# Fitting a helical minibinder to a DUF4352 domain-containing protein

A surface that mixes nonpolar side chains with charges and exposed backbone poses two problems at once. A binder must cover the oily groups while leaving the polar groups with hydrogen-bond partners. A 76-residue helical minibinder faced such a site on a DUF4352 domain-containing protein from Streptosporangiales.

Target sequence: MQPSSPWPPAAASPARRPPSKRGRRAGGRAERSKRPAEPKAAGIGAAVRDGKFTFTVTELERRERIGSDVIGADAQGVFLLVHVKVENIGDEAQTFMAAAQRLHAGGKQYEADSGASIYLDDAKSLYETINPGNVVKGVVLFDVPKTLKPETIELHDSLFSGGVRVSLS

Starting binder sequence: MKDYKNMTLEEFEEEMKKLFEAKKDERGLAAGAMEAFIDLYEFFAAQGMTPEKEARLREMQKQIVKDIEEYEAKNQ

The two are predicted to dock like this:
Amino acid sequence: MQPSSPWPPAAASPARRPPSKRGRRAGGRAERSKRPAEPKAAGIGAAVRDGKFTFTVTELERRERIGSDVIGADAQGVFLLVHVKVENIGDEAQTFMAAAQRLHAGGKQYEADSGASIYLDDAKSLYETINPGNVVKGVVLFDVPKTLKPETIELHDSLFSGGVRVSLS
Amino acid sequence: MKDYKNMTLEEFEEEMKKLFEAKKDERGLAAGAMEAFIDLYEFFAAQGMTPEKEARLREMQKQIVKDIEEYEAKNQ
């Protein structure tokens, strides 16, 4: 039984303990779709687009716990909450999924923490369907080392889209 | 190829668990979505499933399946 997998190969980087990275700074390596040397990624407050969504990161927040004292989750490090306005600029309803978004720092990437996100806003932070033309406020939650300096968030309108990066520094 | 869009929510959650475990060392955005569905399903089931909670899970299921189908269409 050799199934035709419906899933692309996953990236090799686990979100919670990114591997050590020994990257060569690539000068002159042929990267496709050559952008000019990145002058400045869009920052907090700037509207950026990936596919059917326009995103604006509005705030960063840190907490050690999500939820109440009785029902909730404690961070292993600290929860980083990335607040994002999401506008559906497409013609059909489309779902914003926190799981599609990635945080980049120190050459590593981190996945959103779905288990803790359930305790945010009656689980709406995990998943929200947006009708065309509407804007919602989402939160993407990451459990990261307390000393982490976040660099960018990569925002996606779907699980396999190219995404768009926003500077968090 | 399985018919993910016509599964019951319970069948879909069991399938997401199987796929997540089979791919635990090859993580990506799809693995995160599988985990999110599992976590939400179990949270809602513990509270007591209602038609509103089921509708939310169905919307999530449909979006995950749509993304997979679009990916597969591009990579044929």

Every structure here was predicted and every binding outcome inferred from those predictions; nothing was measured.

The binder initially met the target mainly through helices 2 and 3, with helix 1 beside the target's N-terminal loop. Each design was made from, and compared with, the best so far, called the incumbent.

## L29H/Q63H

L29H/Q63H seemed unfavorable to predicted binding. On binder helix 2, L29 had rested against target A100, R102, H156 and L159. On helix 3, Q63 had touched target M97 and hydrogen-bonded to the backbone and side chain of T95. The double variant could not be placed reliably, so neither histidine could be singled out. The starting design remained the incumbent.

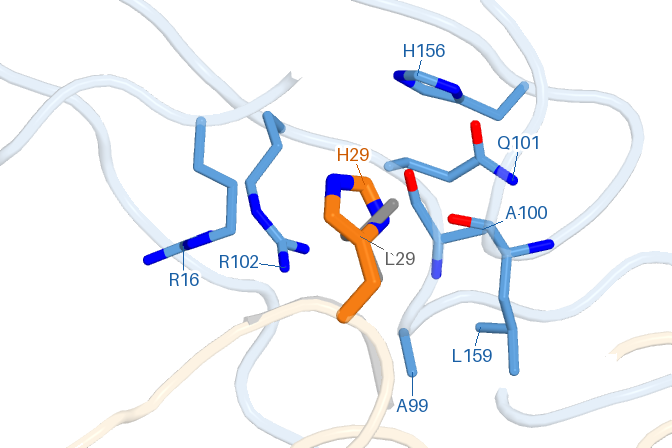
L29H is shown with the old side chain gray, the new one orange, and target residues, including A100, R102, H156 and L159, blue. In every panel, a dashed line is a polar contact in that particular model; the text counts only contacts that most of the models share.

## L29P/M60Q

The next model carried L29P/M60Q, which appeared to enhance binding. Binder P29 kept leucine's target partners, and Q60, on helix 3, lay against target Y127 as methionine had. Binder R27 and A30 gained contacts with target E111 and L159, respectively. Proline often suits the start of a helix and may have steadied helix 2, but the two contributions could not be separated. Both changes were carried forward.

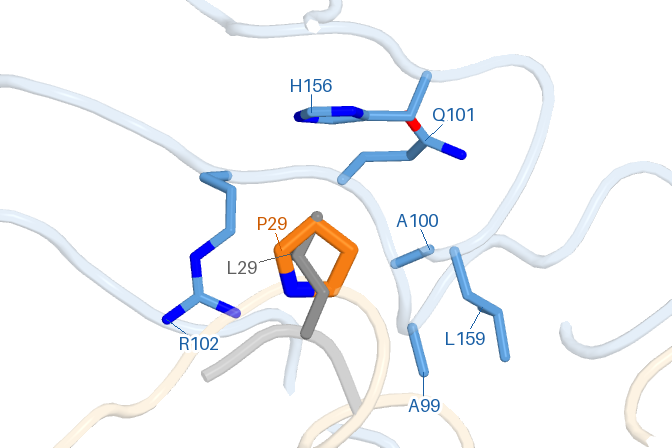
L29P is shown beside target A100, R102, H156 and L159.

## L40I

The predicted interface with L40I was about as good as the incumbent's. On binder helix 2, leucine had only grazed target I118, A123 and L126, whereas isoleucine settled against A123, L126 and Y127. Elsewhere, binder E26 lost target P9. Rearranging the same nonpolar bulk apparently offered no net advantage, and L40 stayed.

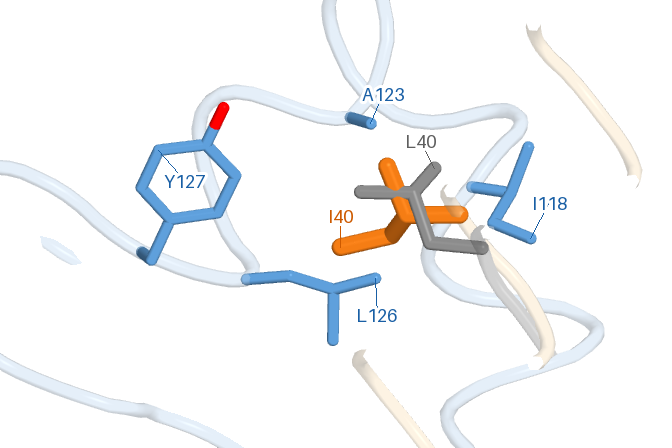
L40I is shown with target I118, A123, L126 and Y127.

## M34F

The effect of M34F on predicted binding was strongly favorable. Both side chains reached from binder helix 2 to target W7, but a rigid aromatic ring plausibly matched the broad indole better than flexible methionine did. Hydrogen bonds also appeared from binder R27 to target Q109 and from binder E59 to target T129. F34 joined the incumbent.

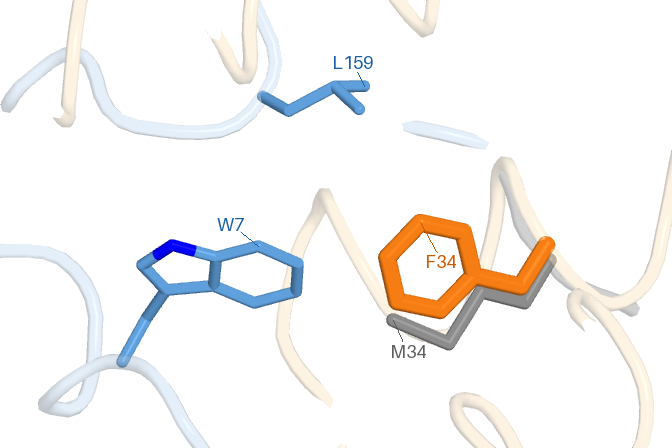
M34F is shown with target W7 and L159.

## Q60N

In the modeled complex, the Q60N variant bound more favorably than the incumbent. Asparagine kept the contact with target Y127 while shortening the amide side chain by a methylene, and neighboring binder E59 gained packing against target T129. The shorter residue may have let helix 3 sit more comfortably. N60 was retained.

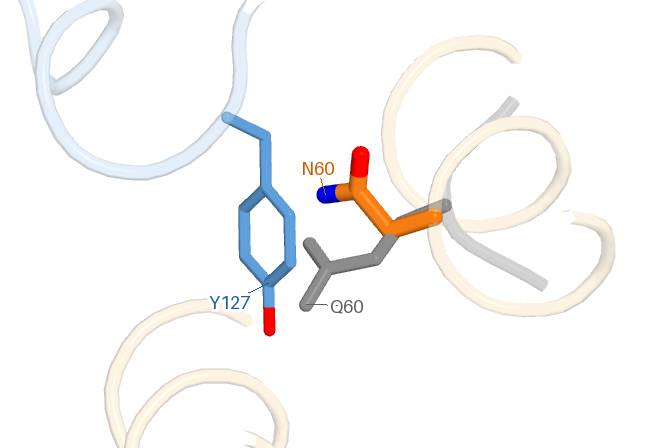
Q60N is shown beside target Y127.

## N60R

Placed in the incumbent, N60R seemed highly unfavorable to predicted binding. Arginine still touched target Y127, but that tyrosine lost its hydrogen bond to the backbone of binder A33 and its contact with binder A36. Binder A30 also parted from target L159. The long, charged side chain probably disturbed the seating of the tyrosine against helix 2, and N60 stayed.

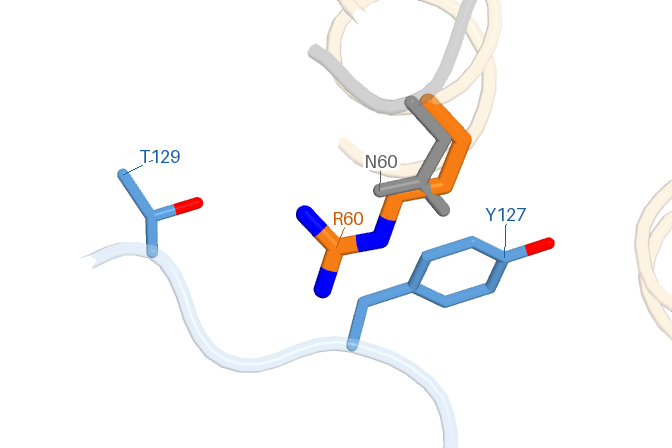
N60R is shown with target Y127 and T129.

## G28S

Modeling G28S appeared to leave binding essentially unaffected. This residue, in the binder loop before helix 2, hydrogen-bonded to target R102 through its backbone. Serine preserved that bond, as might be expected of an interaction that needs no side chain. The incumbent kept glycine.

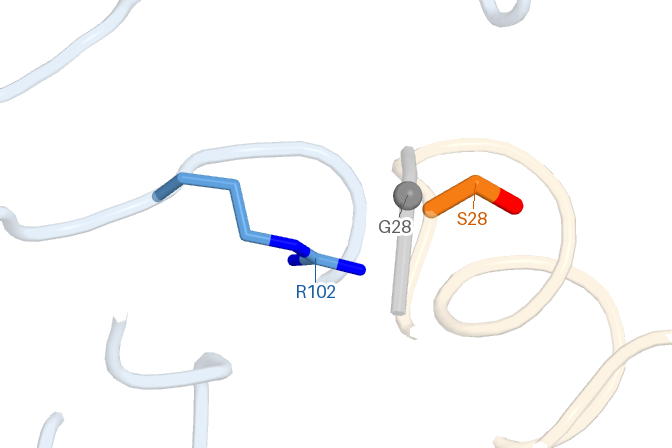
G28S is shown beside target R102.

## A30L

The predicted interface with A30L was far worse than the incumbent's. On binder helix 2, alanine had fitted against target L159 and F160. Leucine instead touched W7 and F160, and the binder shifted. Despite new contacts with target F160, binder L19 lost target W7, and the backbone of binder R27 lost its bonds to target R102 and Q109. The space apparently could not hold leucine without displacing its surroundings, so A30 remained.

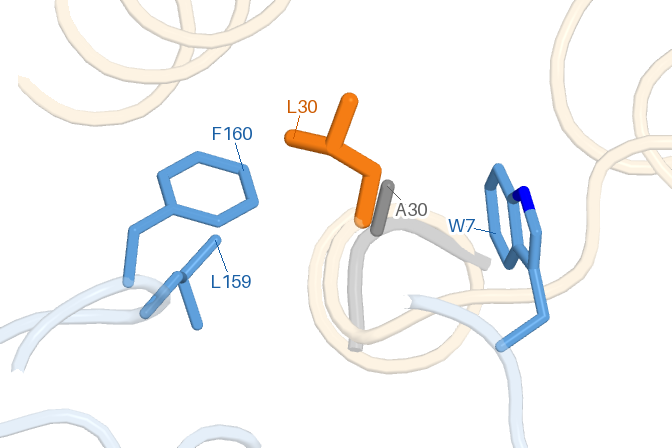
A30L is shown with target W7, L159 and F160, with the old binder laid onto the new pose.

## Q63R

The computed effect of Q63R on binding was detrimental. Binder Q63 had lain along target Q94, T95 and M97, hydrogen-bonding to both the backbone and the side chain of T95. Arginine kept the backbone bond and reached the backbone of target D157, but gave up the side-chain bond. The binder moved, and its K66 lost a salt bridge to target E92. Glutamine, whose shorter amide seemed better matched to this strand, was kept.

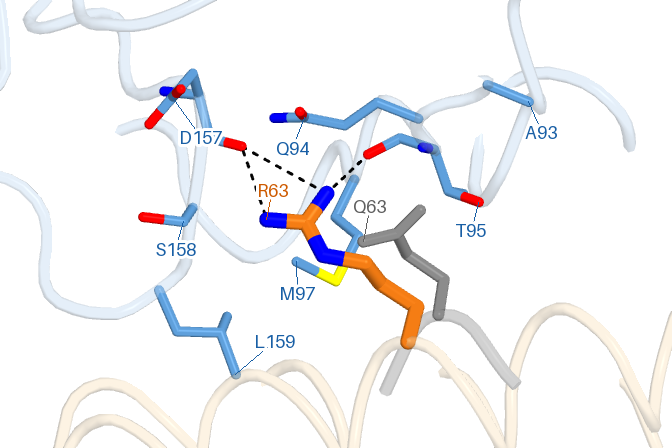
Q63R is shown with target Q94, T95, M97 and D157.

## A36M

In the modeled complex, the A36M variant bound about as favorably as the incumbent. Alanine on binder helix 2 had touched only target Y127, while methionine also reached M97, A99, S114 and L126. However, the backbones of binder A33 and F37 lost their hydrogen bonds to target Y127, and binder R56 changed partners. The added packing may simply have offset those losses. A36 stayed.

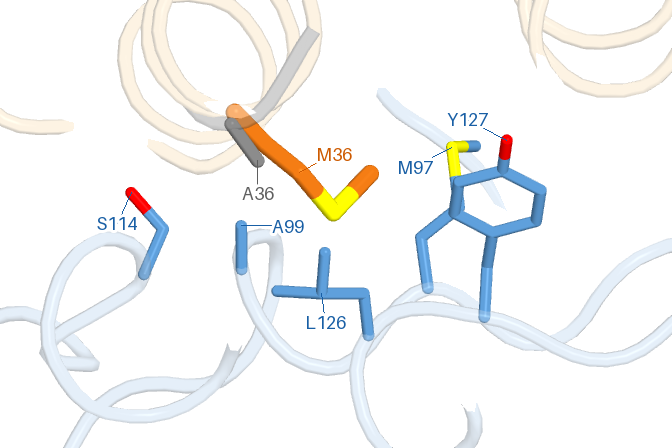
A36M is shown among target M97, A99, S114, L126 and Y127.

## A33K

A33K seemed very unfavorable to predicted binding. On binder helix 2, alanine had touched target L159 while its backbone hydrogen-bonded to target Y127. Such a close approach probably left little room for lysine or for water around its charge, although the variant gave no dependable binding geometry in which to check this. The change was dropped.

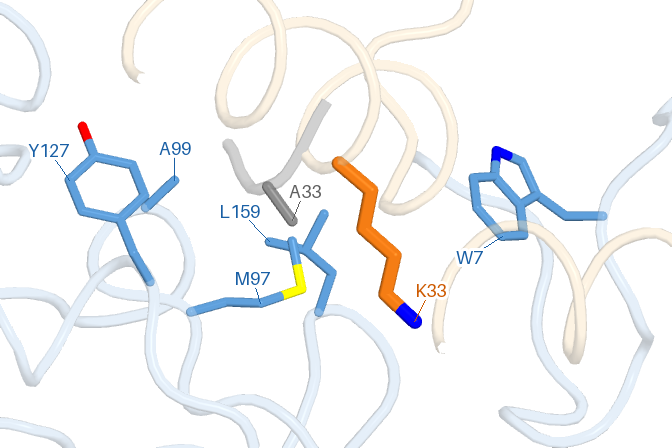
A33K is shown with target W7, M97, A99, Y127 and L159.

## F34L/L40E

When modeled together, F34L/L40E appeared to impair binding. Binder L34 still touched target W7, and binder E40 contacted target L126 and Y127, adding a hydrogen bond to the tyrosine that L40 had simply leaned on. The binder shifted, however, and its A33 and A36 lost their interactions with target Y127. Removing the aromatic ring, adding a charge among nonpolar neighbors, or both could have been responsible. Neither change was kept.

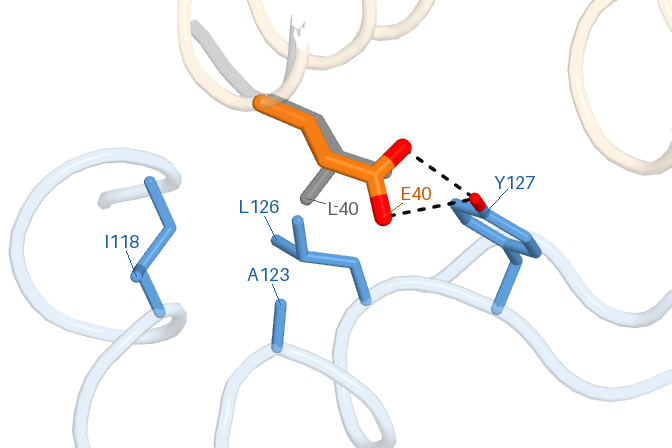
L40E is shown with target I118, A123, L126 and Y127.

## P29Y

With P29Y, the predicted interface was much poorer than the incumbent's. Binder P29 had nestled against target A100, H156 and L159. Tyrosine exchanged A100 for R102 and hydrogen-bonded to target E154, but the binder was repositioned, and the backbone of its R27 and G28 loop lost hydrogen bonds to target R102 and Q109. The large ring apparently gained its new bond at the loop's expense. P29 remained.

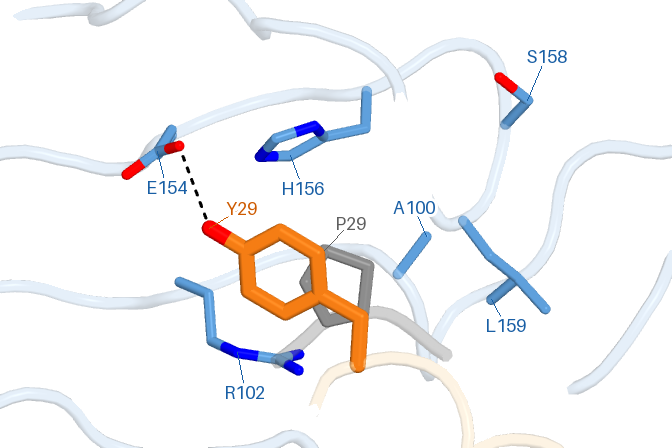
P29Y is shown with target A100, R102, E154, H156 and L159.

## G28K/A33S

The effect of G28K/A33S on predicted binding was severely detrimental. The backbone bonds from binder positions 28 and 33 to target R102 and Y127, respectively, survived. Yet S33 lacked alanine's contact with target L159, and binder P29 lost that partner too. A hydroxyl may have suited this nonpolar spot poorly, but a cost from lysine could not be excluded. Both changes were discarded.

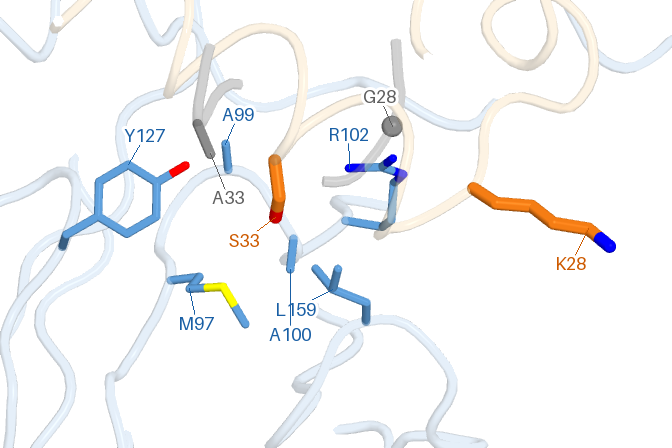
G28K/A33S is shown with target residues including R102, Y127 and L159.

## A36Y

The A36Y variant was predicted to bind far less favorably than the incumbent. Binder A36 had sat against target Y127, but no trustworthy arrangement emerged with tyrosine in its place. Because methionine had been tolerated here, the likelier difficulty was the width and rigidity of the ring, rather than any growth beyond alanine. The incumbent stood.

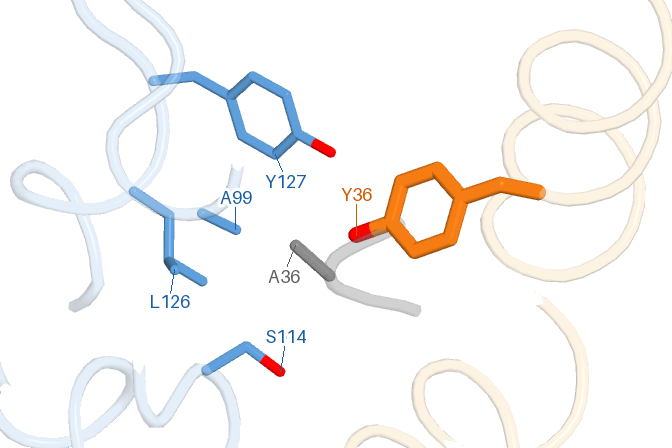
A36Y is shown laid onto the earlier design's pose, beside target A99, S114, L126 and Y127.

## L29P/M34F/M60N

The best design overall combined L29P/M34F/M60N, having reached N60 by way of glutamine. It was predicted to bind far better than the starting design, and its interface was modeled with confidence.

Final binder sequence: MKDYKNMTLEEFEEEMKKLFEAKKDERGPAAGAFEAFIDLYEFFAAQGMTPEKEARLRENQKQIVKDIEEYEAKNQ

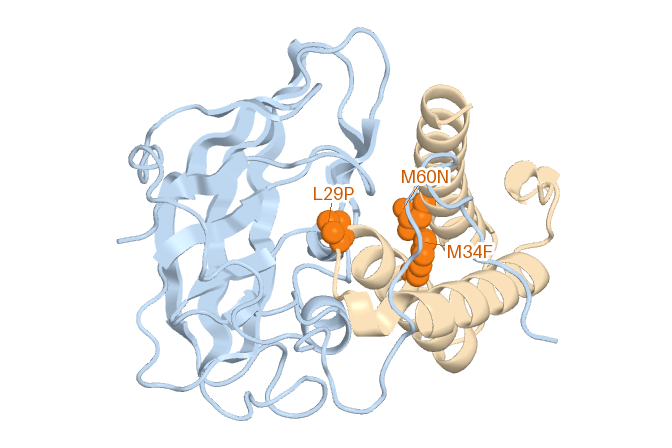
The final complex is shown with the target pale blue, the binder pale orange, and the side chains changed by L29P/M34F/M60N as orange spheres.

The predictions favored a compact face on binder helix 2, with P29, A30 and A33 against target L159, and an aromatic F34 against target W7. Binder A36 and L40 met target Y127 and allowed some nonpolar alternatives, methionine and isoleucine respectively, without benefit. On helix 3, the models preferred neutral amides, a short N60 beside target Y127 and Q63 bonded to target T95.

The predictions argued against tyrosine at binder positions 29 and 36, added bulk at 30, lysine at 33, and arginine at 60 or 63. They also favored preserving the backbone hydrogen bonds from the binder's loop to target R102 and Q109 and from helix 2 to target Y127, since designs that traded these for new contacts at best broke even.